# Editing a nanobody against a DUF5783 family protein

How does a binder cover exposed aromatic and aliphatic side chains while satisfying the amides and carboxylates around them? A mostly helical site on the DUF5783 family protein of Halomicroarcula laminariae poses this problem to a nanobody. All structures and outcomes here are predicted, not measured.

Target sequence: MTDFDPEQFEDKYANYFPQLQKAYQQAFEVMNDRYDSELVHAIDQQILNESEPFYDDDQGFYVELPESPVDRLTAIIVDDEKLSTVLEEYVGQIETELHDIFGVER

Starting nanobody: QVQLQESGGGLVQAGGSLRLSCTTSGLTSSRDAVSWFRQAPGEEREFVGAIPLLGDITDYADSVKGRFTISRDNAKNTFYLQMNSLKTEDTAVYYCAASRFMFLITVSNVDYWGQGTQVTVSS

Predicted structure:
Amino acid sequence: MTDFDPEQFEDKYANYFPQLQKAYQQAFEVMNDRYDSELVHAIDQQILNESEPFYDDDQGFYVELPESPVDRLTAIIVDDEKLSTVLEEYVGQIETELHDIFGVER
Amino acid sequence: QVQLQESGGGLVQAGGSLRLSCTTSGLTSSRDAVSWFRQAPGEEREFVGAIPLLGDITDYADSVKGRFTISRDNAKNTFYLQMNSLKTEDTAVYYCAASRFMFLITVSNVDYWGQGTQVTVSS
């Protein structure tokens, strides 16, 4: 069980590398089982590669995406509405994994 | 430009130890990580472990926890994979890798690969 300290999350790259890597990896596995693997990998490579996880006392964990995230996907042809739906689910899954791994209630 | 150069592979007896080196250049960001992967004949590349460029906390695959250790020498821009208690199933080509976003370290998200170095564990 990982003790979570919000102040140490300000330096998350130094303090919480295994936990953050695990959250993203577990979310990937959920999404890769649910959707086409080629689409999930493209989202990883072209959108989530530029994401940033944050924590806020009021919101909990949340993931910020880069600007115009749907427009960044060029490796595969997919309907914009479907992509937006899958991306929202993926981000939500990462946030769920972060809450679970760090033991923080939503 | 990121460059990775592995060295230190070879033949070793089961139960023995071997240290691999990865000399790096061009990695500068707090989001960067160096990782080790391996590929046994007929299998897909698998994650072995990773270390942030600017941190000391490491992560390992379950199959190597307690036996393998990643470390670095900042003065030499070199990362090490110390492999102890080697088993024949550790036989593989070992790759040094770099990722620009340390939280997505999978085969498809590695940004840079080294050339690989062969490790052969004999019984």
């Amino acid at each position: 069980m990982t003790d979570f300290d919000p102040e140490q999350f300000e330096d998350k790259y130094a303090n919480y590398f295994p936990q953050l890597q695990k959250a993203y990896q577990q979310a990937f596995e959920v999404m890769n089982d649910r959707y086409d693997s080629e689409l999930v990998h493209a989202i990883d490579q072209q959108i989530l590669n530029e994401s940033e996880p944050f924590y806020d006392d009021d919101q909990g964990f949340y993931v910020e995406l880069p600007e115009s995230p749907v427009d960044r996907l060029t490796a595969i042809i997919v309907d914009d509405e479907k992509l937006s739906t899958v991306l929202e689910e993926y981000v939500g899954q990462i946030e769920t994994e972060l809450h679970d791994i760090f033991g923080v209630e939503r | 430009q990121v460059q990775l150069q592995e060295s230190g592979g070879g033949l070793v007896q089961a139960g023995g130890s071997l240290r691999l080196s990865c000399t790096t250049s061009g990695l500068t960001s707090s989001r960067d990580a160096v990782s080790w992967f391996r590929q046994a004949p007929g299998e897909e590349r698998e994650f072995v472990g990773a270390i942030p460029l600017l941190g000391d906390i490491t992560d390992y695959a379950d199959s190597v926890k307690g036996r393998f250790t990643i470390s670095r020498d900042n003065a030499k821009n070199t990362f090490y994979l110390q492999m102890n208690s080697l088993k024949t199933e550790d036989t593989a080509v070992y790759y040094c890798a770099a990722s620009r976003f340390m939280f997505l370290i999978t085969v498809s998200n590695v940004d840079y690969w080294g050339q690989g170095t062969q490790v052969t564990v004999s019984s």

Numbering is sequential along each chain, not by antibody convention. Initially, the binder's CDR3 lies against target F17, Y24 and L48, its CDR2 meets target F17 and P18, and its CDR1 residue R31 forms a salt bridge with target E52. Each variant is compared with its parent, the best nanobody so far.

## A to L at position 50, I to Q at 57, S to L at 108

These edits make predicted binding weaker. In the parent's CDR2, A50 touches target F17 and I57 touches target N15 and P18, while CDR3's S108 hydrogen-bonds to target H41. Leucine may crowd position 50 and cannot keep serine's side-chain bond. The variant has no reliable pose, so these are inferences.

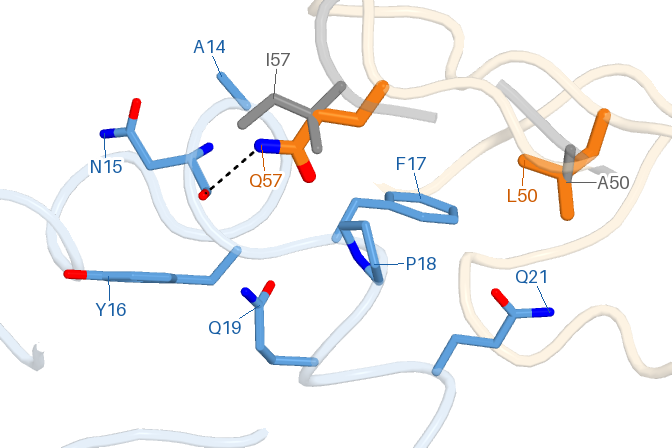
Binder I to Q at 57 and A to L at 50 (old side chains gray, new orange), with target N15, F17 and P18 in blue. Throughout, dashed lines are the polar contacts of just the one model drawn; the text counts only contacts that most of the models share.

## I to M at position 57, I to V at 105

With this pair in place, the target is predicted to be engaged worse than by the parent. Valine shortens a CDR3 contact with target F17, and methionine is more flexible beside target P18. Packing may loosen, though the new contacts are uncertain.

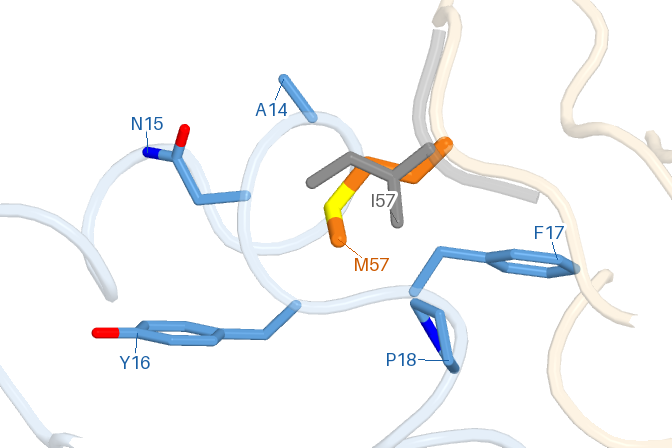
I to M at 57, near target N15 and P18.

## D to W at position 59, F to Y at 103

The computed verdict is detrimental. Parent D59 rests on target P18, and F103 sits among target Y13, F17, L20, Y24 and P53. Without a dependable pose, the effects of tryptophan's bulk and tyrosine's hydroxyl remain unclear.

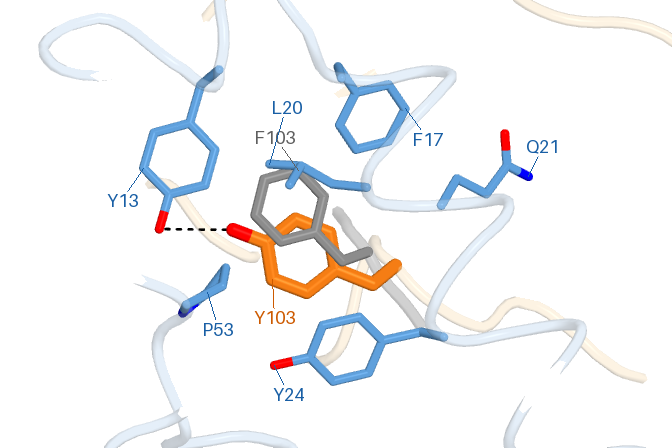
F to Y at 103, among target Y13, F17 and Y24.

## F to I at position 103, L to Q at 104

When these edits enter the parent, predicted binding is greatly weakened. Binder F103 and L104 both cover target Y24, and L104 also reaches target L48. The variant cannot be placed reliably, but losing a ring and adding an amide probably erodes this hydrophobic cover.

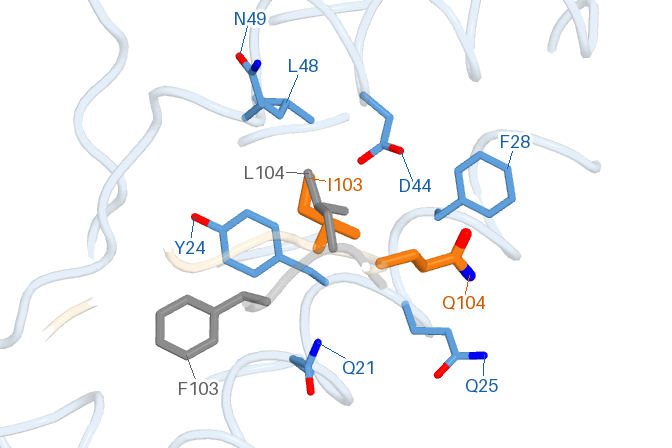
F to I at 103 and L to Q at 104, near target Y24 and L48.

## F to S at position 101, T to Q at 106

The outcome is a large predicted loss of binding. Parent F101 lies against target Y24, N49 and S51, whereas T106 only grazes target Q25. Serine probably leaves a gap, although no clear pose confirms it.

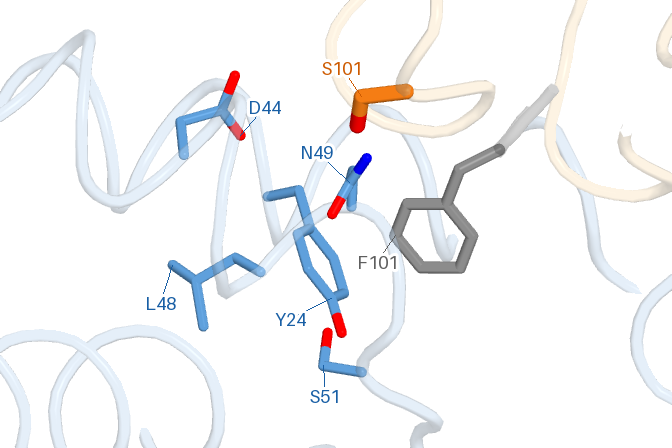
F to S at 101, near target Y24 and N49.

## P to R at position 52, F to P at 103, L to H at 104

Applied to the parent, these edits strongly disfavor modelled binding. The original residues form nonpolar contacts spanning target F17 to L48. Added polarity and a proline constraining CDR3 could each explain why no settled complex emerges.

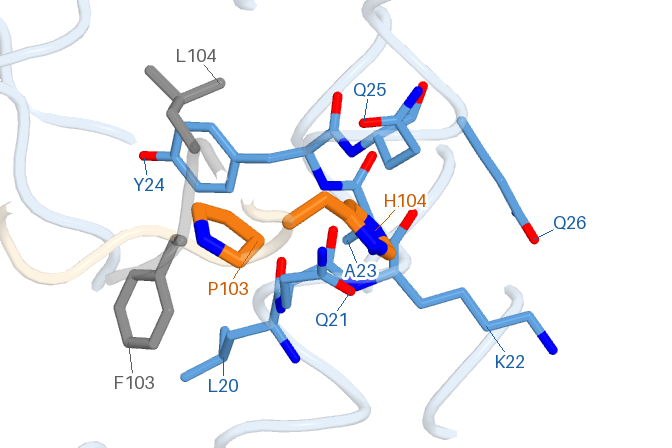
F to P at 103 and L to H at 104, overlaid on the parent's pose near target L20 and Y24.

## S to Y at position 30, F to L at 101, N to F at 109

This combination makes predicted binding much weaker. Binder S30 only brushes target Y13, but F101 covers target Y24 and N109 hydrogen-bonds to the target Q45 backbone. Losing that ring or that amide may matter, though the new geometry is unresolved.

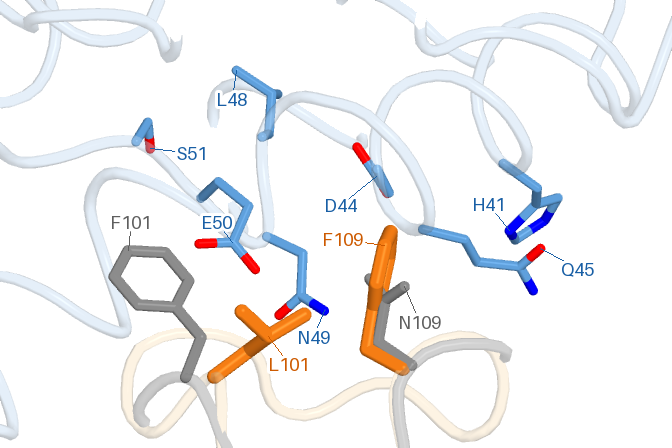
F to L at 101 and N to F at 109, overlaid on the parent's pose near target Q45 and N49.

## P to V at position 52, F to Y at 103

With these edits in place, the target is predicted to be engaged better than by the parent. Binder V52 keeps proline's contact with target F17. Binder Y103 retains most of the ring's packing and adds hydrogen bonds to target Y13 and the S51 backbone, suggesting that this pocket accommodates a hydroxyl.

The pose shifts: binder L54 and I57 reach target Y13, I57 also meets target F17, and R31 releases target Y13 and N49. The same tyrosine fares worse alongside W59, so its companion edit seems to matter. Both edits carry forward.

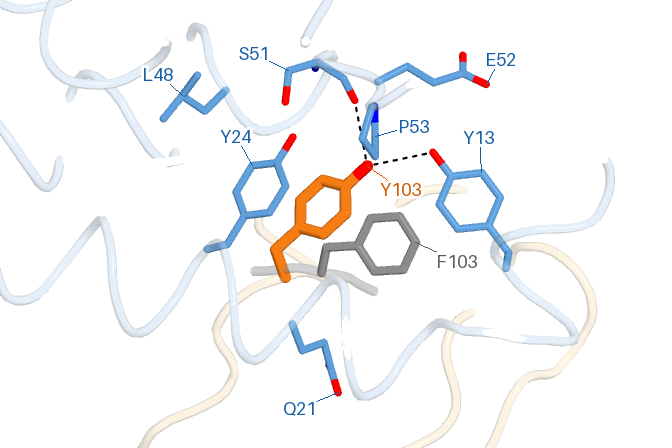
F to Y at 103, near target Y13, Y24 and S51.

## R to K at position 100, I to V at 105, N to S at 109

The computed verdict is strongly beneficial. Binder K100 lies against target Q45, where arginine only skimmed target N49. Position 105 stays marginal, near target Q21. Binder S109 meets target F28 and uses its backbone to replace asparagine's hydrogen bond to target H41.

Binder Y103 loses its bond to target Y13, which R31 regains, but adds packing against target Q21 and a backbone bond to target Q25. Smaller side chains may let CDR3 settle closer, though no edit is isolated. All three carry forward.

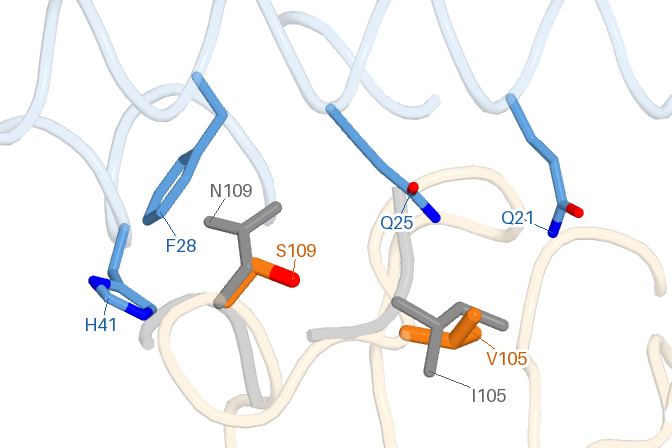
N to S at 109 and I to V at 105, with the old binder overlaid on the new pose, near target Q21, F28 and H41.

## D to Y at position 111, Y to N at 112

When this pair is introduced, predicted binding is sharply weakened. Both parent residues hydrogen-bond to target Q45. The variant's placement is uncertain, but changing both side-chain lengths plausibly leaves that amide unpartnered.

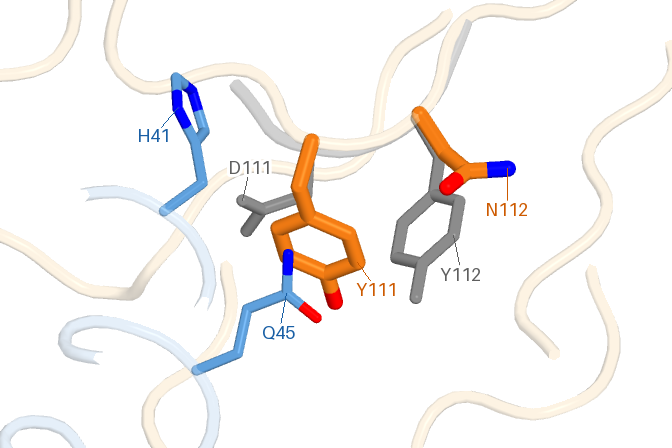
D to Y at 111 and Y to N at 112, overlaid on the parent's pose near target H41 and Q45.

## L to R at position 54, M to P at 102

The outcome is a large loss of modelled binding. Parent L54 and M102 both touch target Y13, and the M102 backbone bonds to target Q21. Arginine adds charge and proline removes a backbone NH, either of which might explain the ill-defined complex.

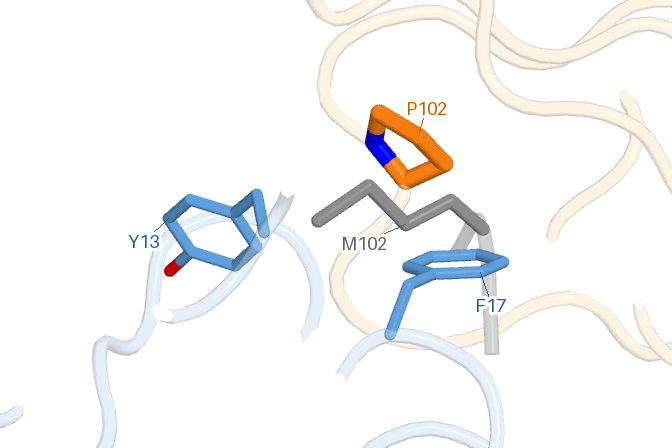
M to P at 102, beside target Y13 and F17.

## K to R at position 100, Y to N at 103, D to A at 111

Applied together, these edits strongly disfavor predicted binding. They remove the binder ring between target F17 and Y24 and alter both K100 and D111 at target Q45. Both patches may suffer, but no trustworthy pose shows how.

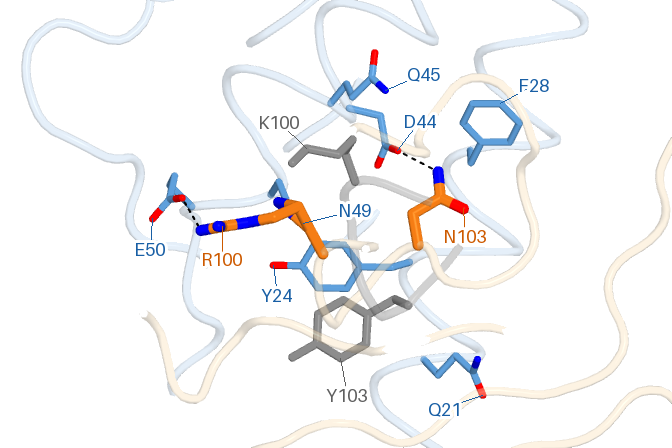
Y to N at 103 and K to R at 100, near target Y24 and Q45.

## F to K at position 101, V to Q at 110

This pair makes expected binding far weaker. Parent F101 covers target Y24, L48 and N49, while V110 hardly reaches target H41. Burying lysine's charge is a plausible cost, though its position is undetermined.

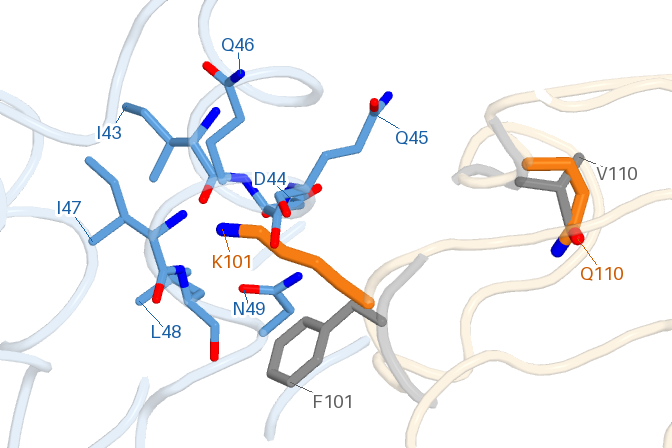
F to K at 101 and V to Q at 110, overlaid on the parent's pose near target L48 and N49.

## M to P at position 102, Y to F at 103, S to E at 108

With these edits in place, modelled engagement is far worse than the parent's. Binder S108 now hydrogen-bonds to target E29, which glutamate could repel. Proline again replaces the methionine covering target Y13 and F17. With no firm pose, the missing hydroxyl at 103 cannot be judged separately.

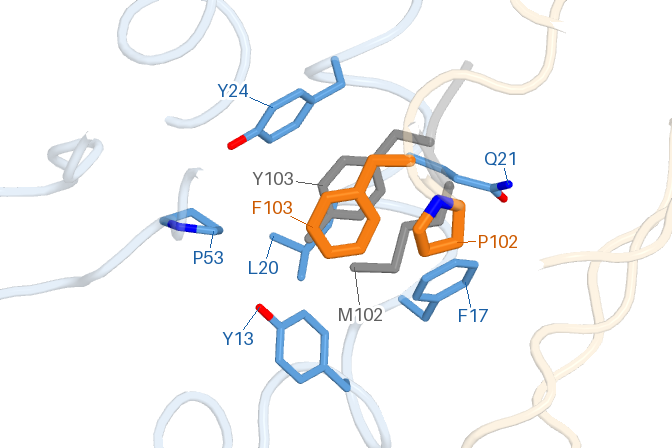
Y to F at 103 and M to P at 102, near target Y13, F17 and Y24.

## R to F at position 31, Y to F at 103, D to N at 111

The computed verdict is strongly detrimental. Phenylalanine cannot keep binder R31's salt bridge to target E52, position 103 loses its hydroxyl, and target Q45 loses a charged partner. Any could contribute, and the new contacts are unknown.

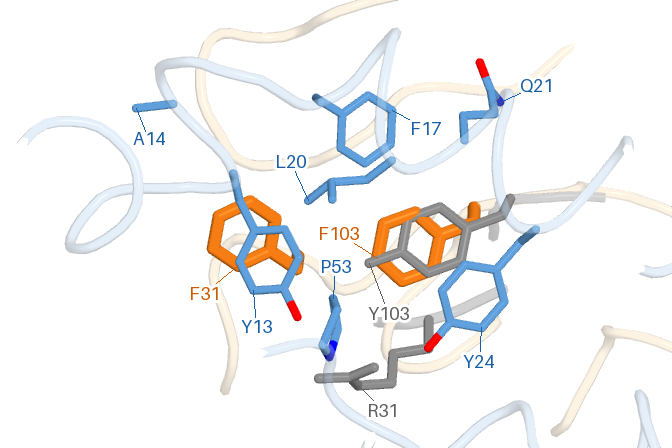
Y to F at 103 and R to F at 31, near target Y13 and F17.

## I to D at position 57, Y to F at 112

When these edits are introduced, predicted binding is left essentially unchanged. Binder D57 gives up the contact with target F17, and F112 loses the hydrogen bond to target Q45. New bonds from binder R31 and K100 to target N49 may compensate. The parent is kept.

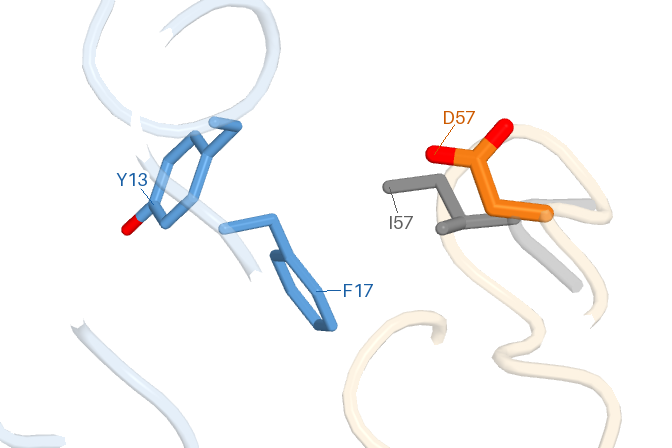
I to D at 57, near target Y13 and F17.

## F to S at position 101, Y to L at 103, S to H at 109

The outcome is a steep predicted loss of binding. Both binder rings against target Y24 disappear, and histidine may crowd target F28 and H41 where serine fits. The modelled complex is too uncertain to check this.

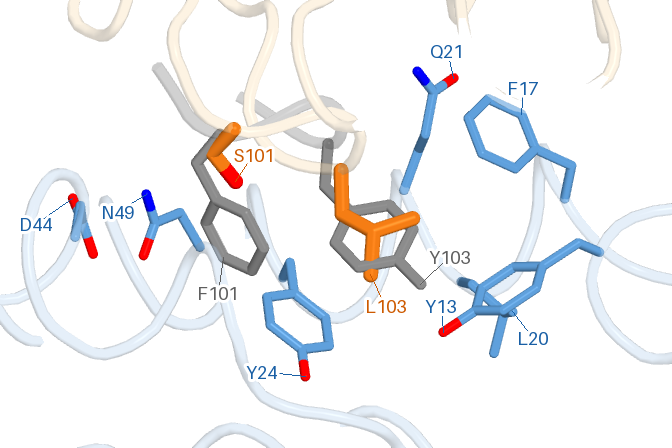
Y to L at 103 and F to S at 101, near target F17, Y24 and N49.

## V to L at position 105, S to W at 108

Applied to the parent, this pair strongly disfavors computed binding. Binder V105 lightly touches target Q21 and Q25, and S108 bonds to target E29 and H41. Larger side chains may push CDR3 away, consistent with the lack of a defined pose.

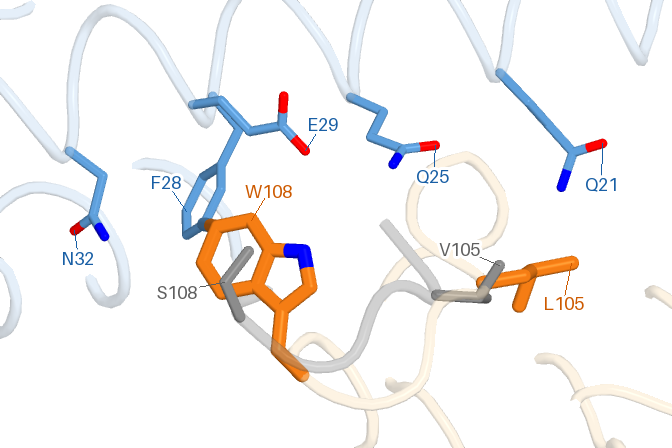
S to W at 108 and V to L at 105, near target Q25, F28 and E29.

## What the target wants from a binder

The best design carries V52, K100, Y103, V105 and S109, and is predicted to bind far better than the start, with a confidently modelled interface.

Final nanobody: QVQLQESGGGLVQAGGSLRLSCTTSGLTSSRDAVSWFRQAPGEEREFVGAIVLLGDITDYADSVKGRFTISRDNAKNTFYLQMNSLKTEDTAVYYCAASKFMYLVTVSSVDYWGQGTQVTVSS

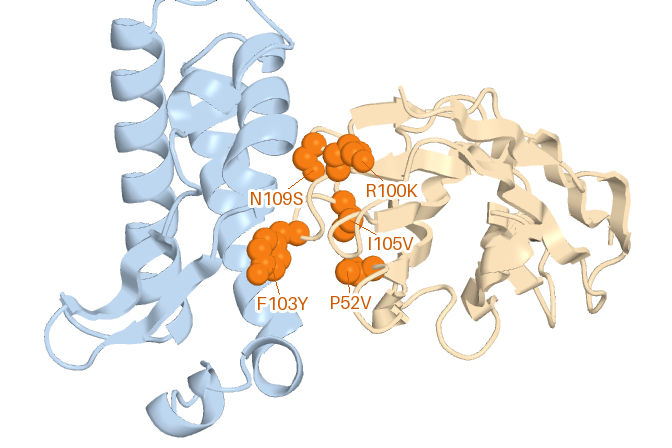
The final complex, with the target pale blue, the binder pale orange and side chains differing from the start as orange spheres.

The predictions favor a hydrophobic CDR3 core: aromatic F101 and Y103 with aliphatic M102 and L104, spread over target Y13, F17, L20, Y24, F28 and L48. Binder V52 and L54 extend this cover.

Around the core, they favor matched polar groups: binder R31 at target E52, binder K100 and D111 at target Q45, and small serines at binder 108 and 109 near target E29 and H41. Binder positions 57 and 112 tolerate at least one joint change.

The predictions disfavor variants that remove the core's rings, put charge or proline into it, replace R31 or D111, or enlarge positions 108 and 109. Because every variant combines edits, each single-position preference remains an inference.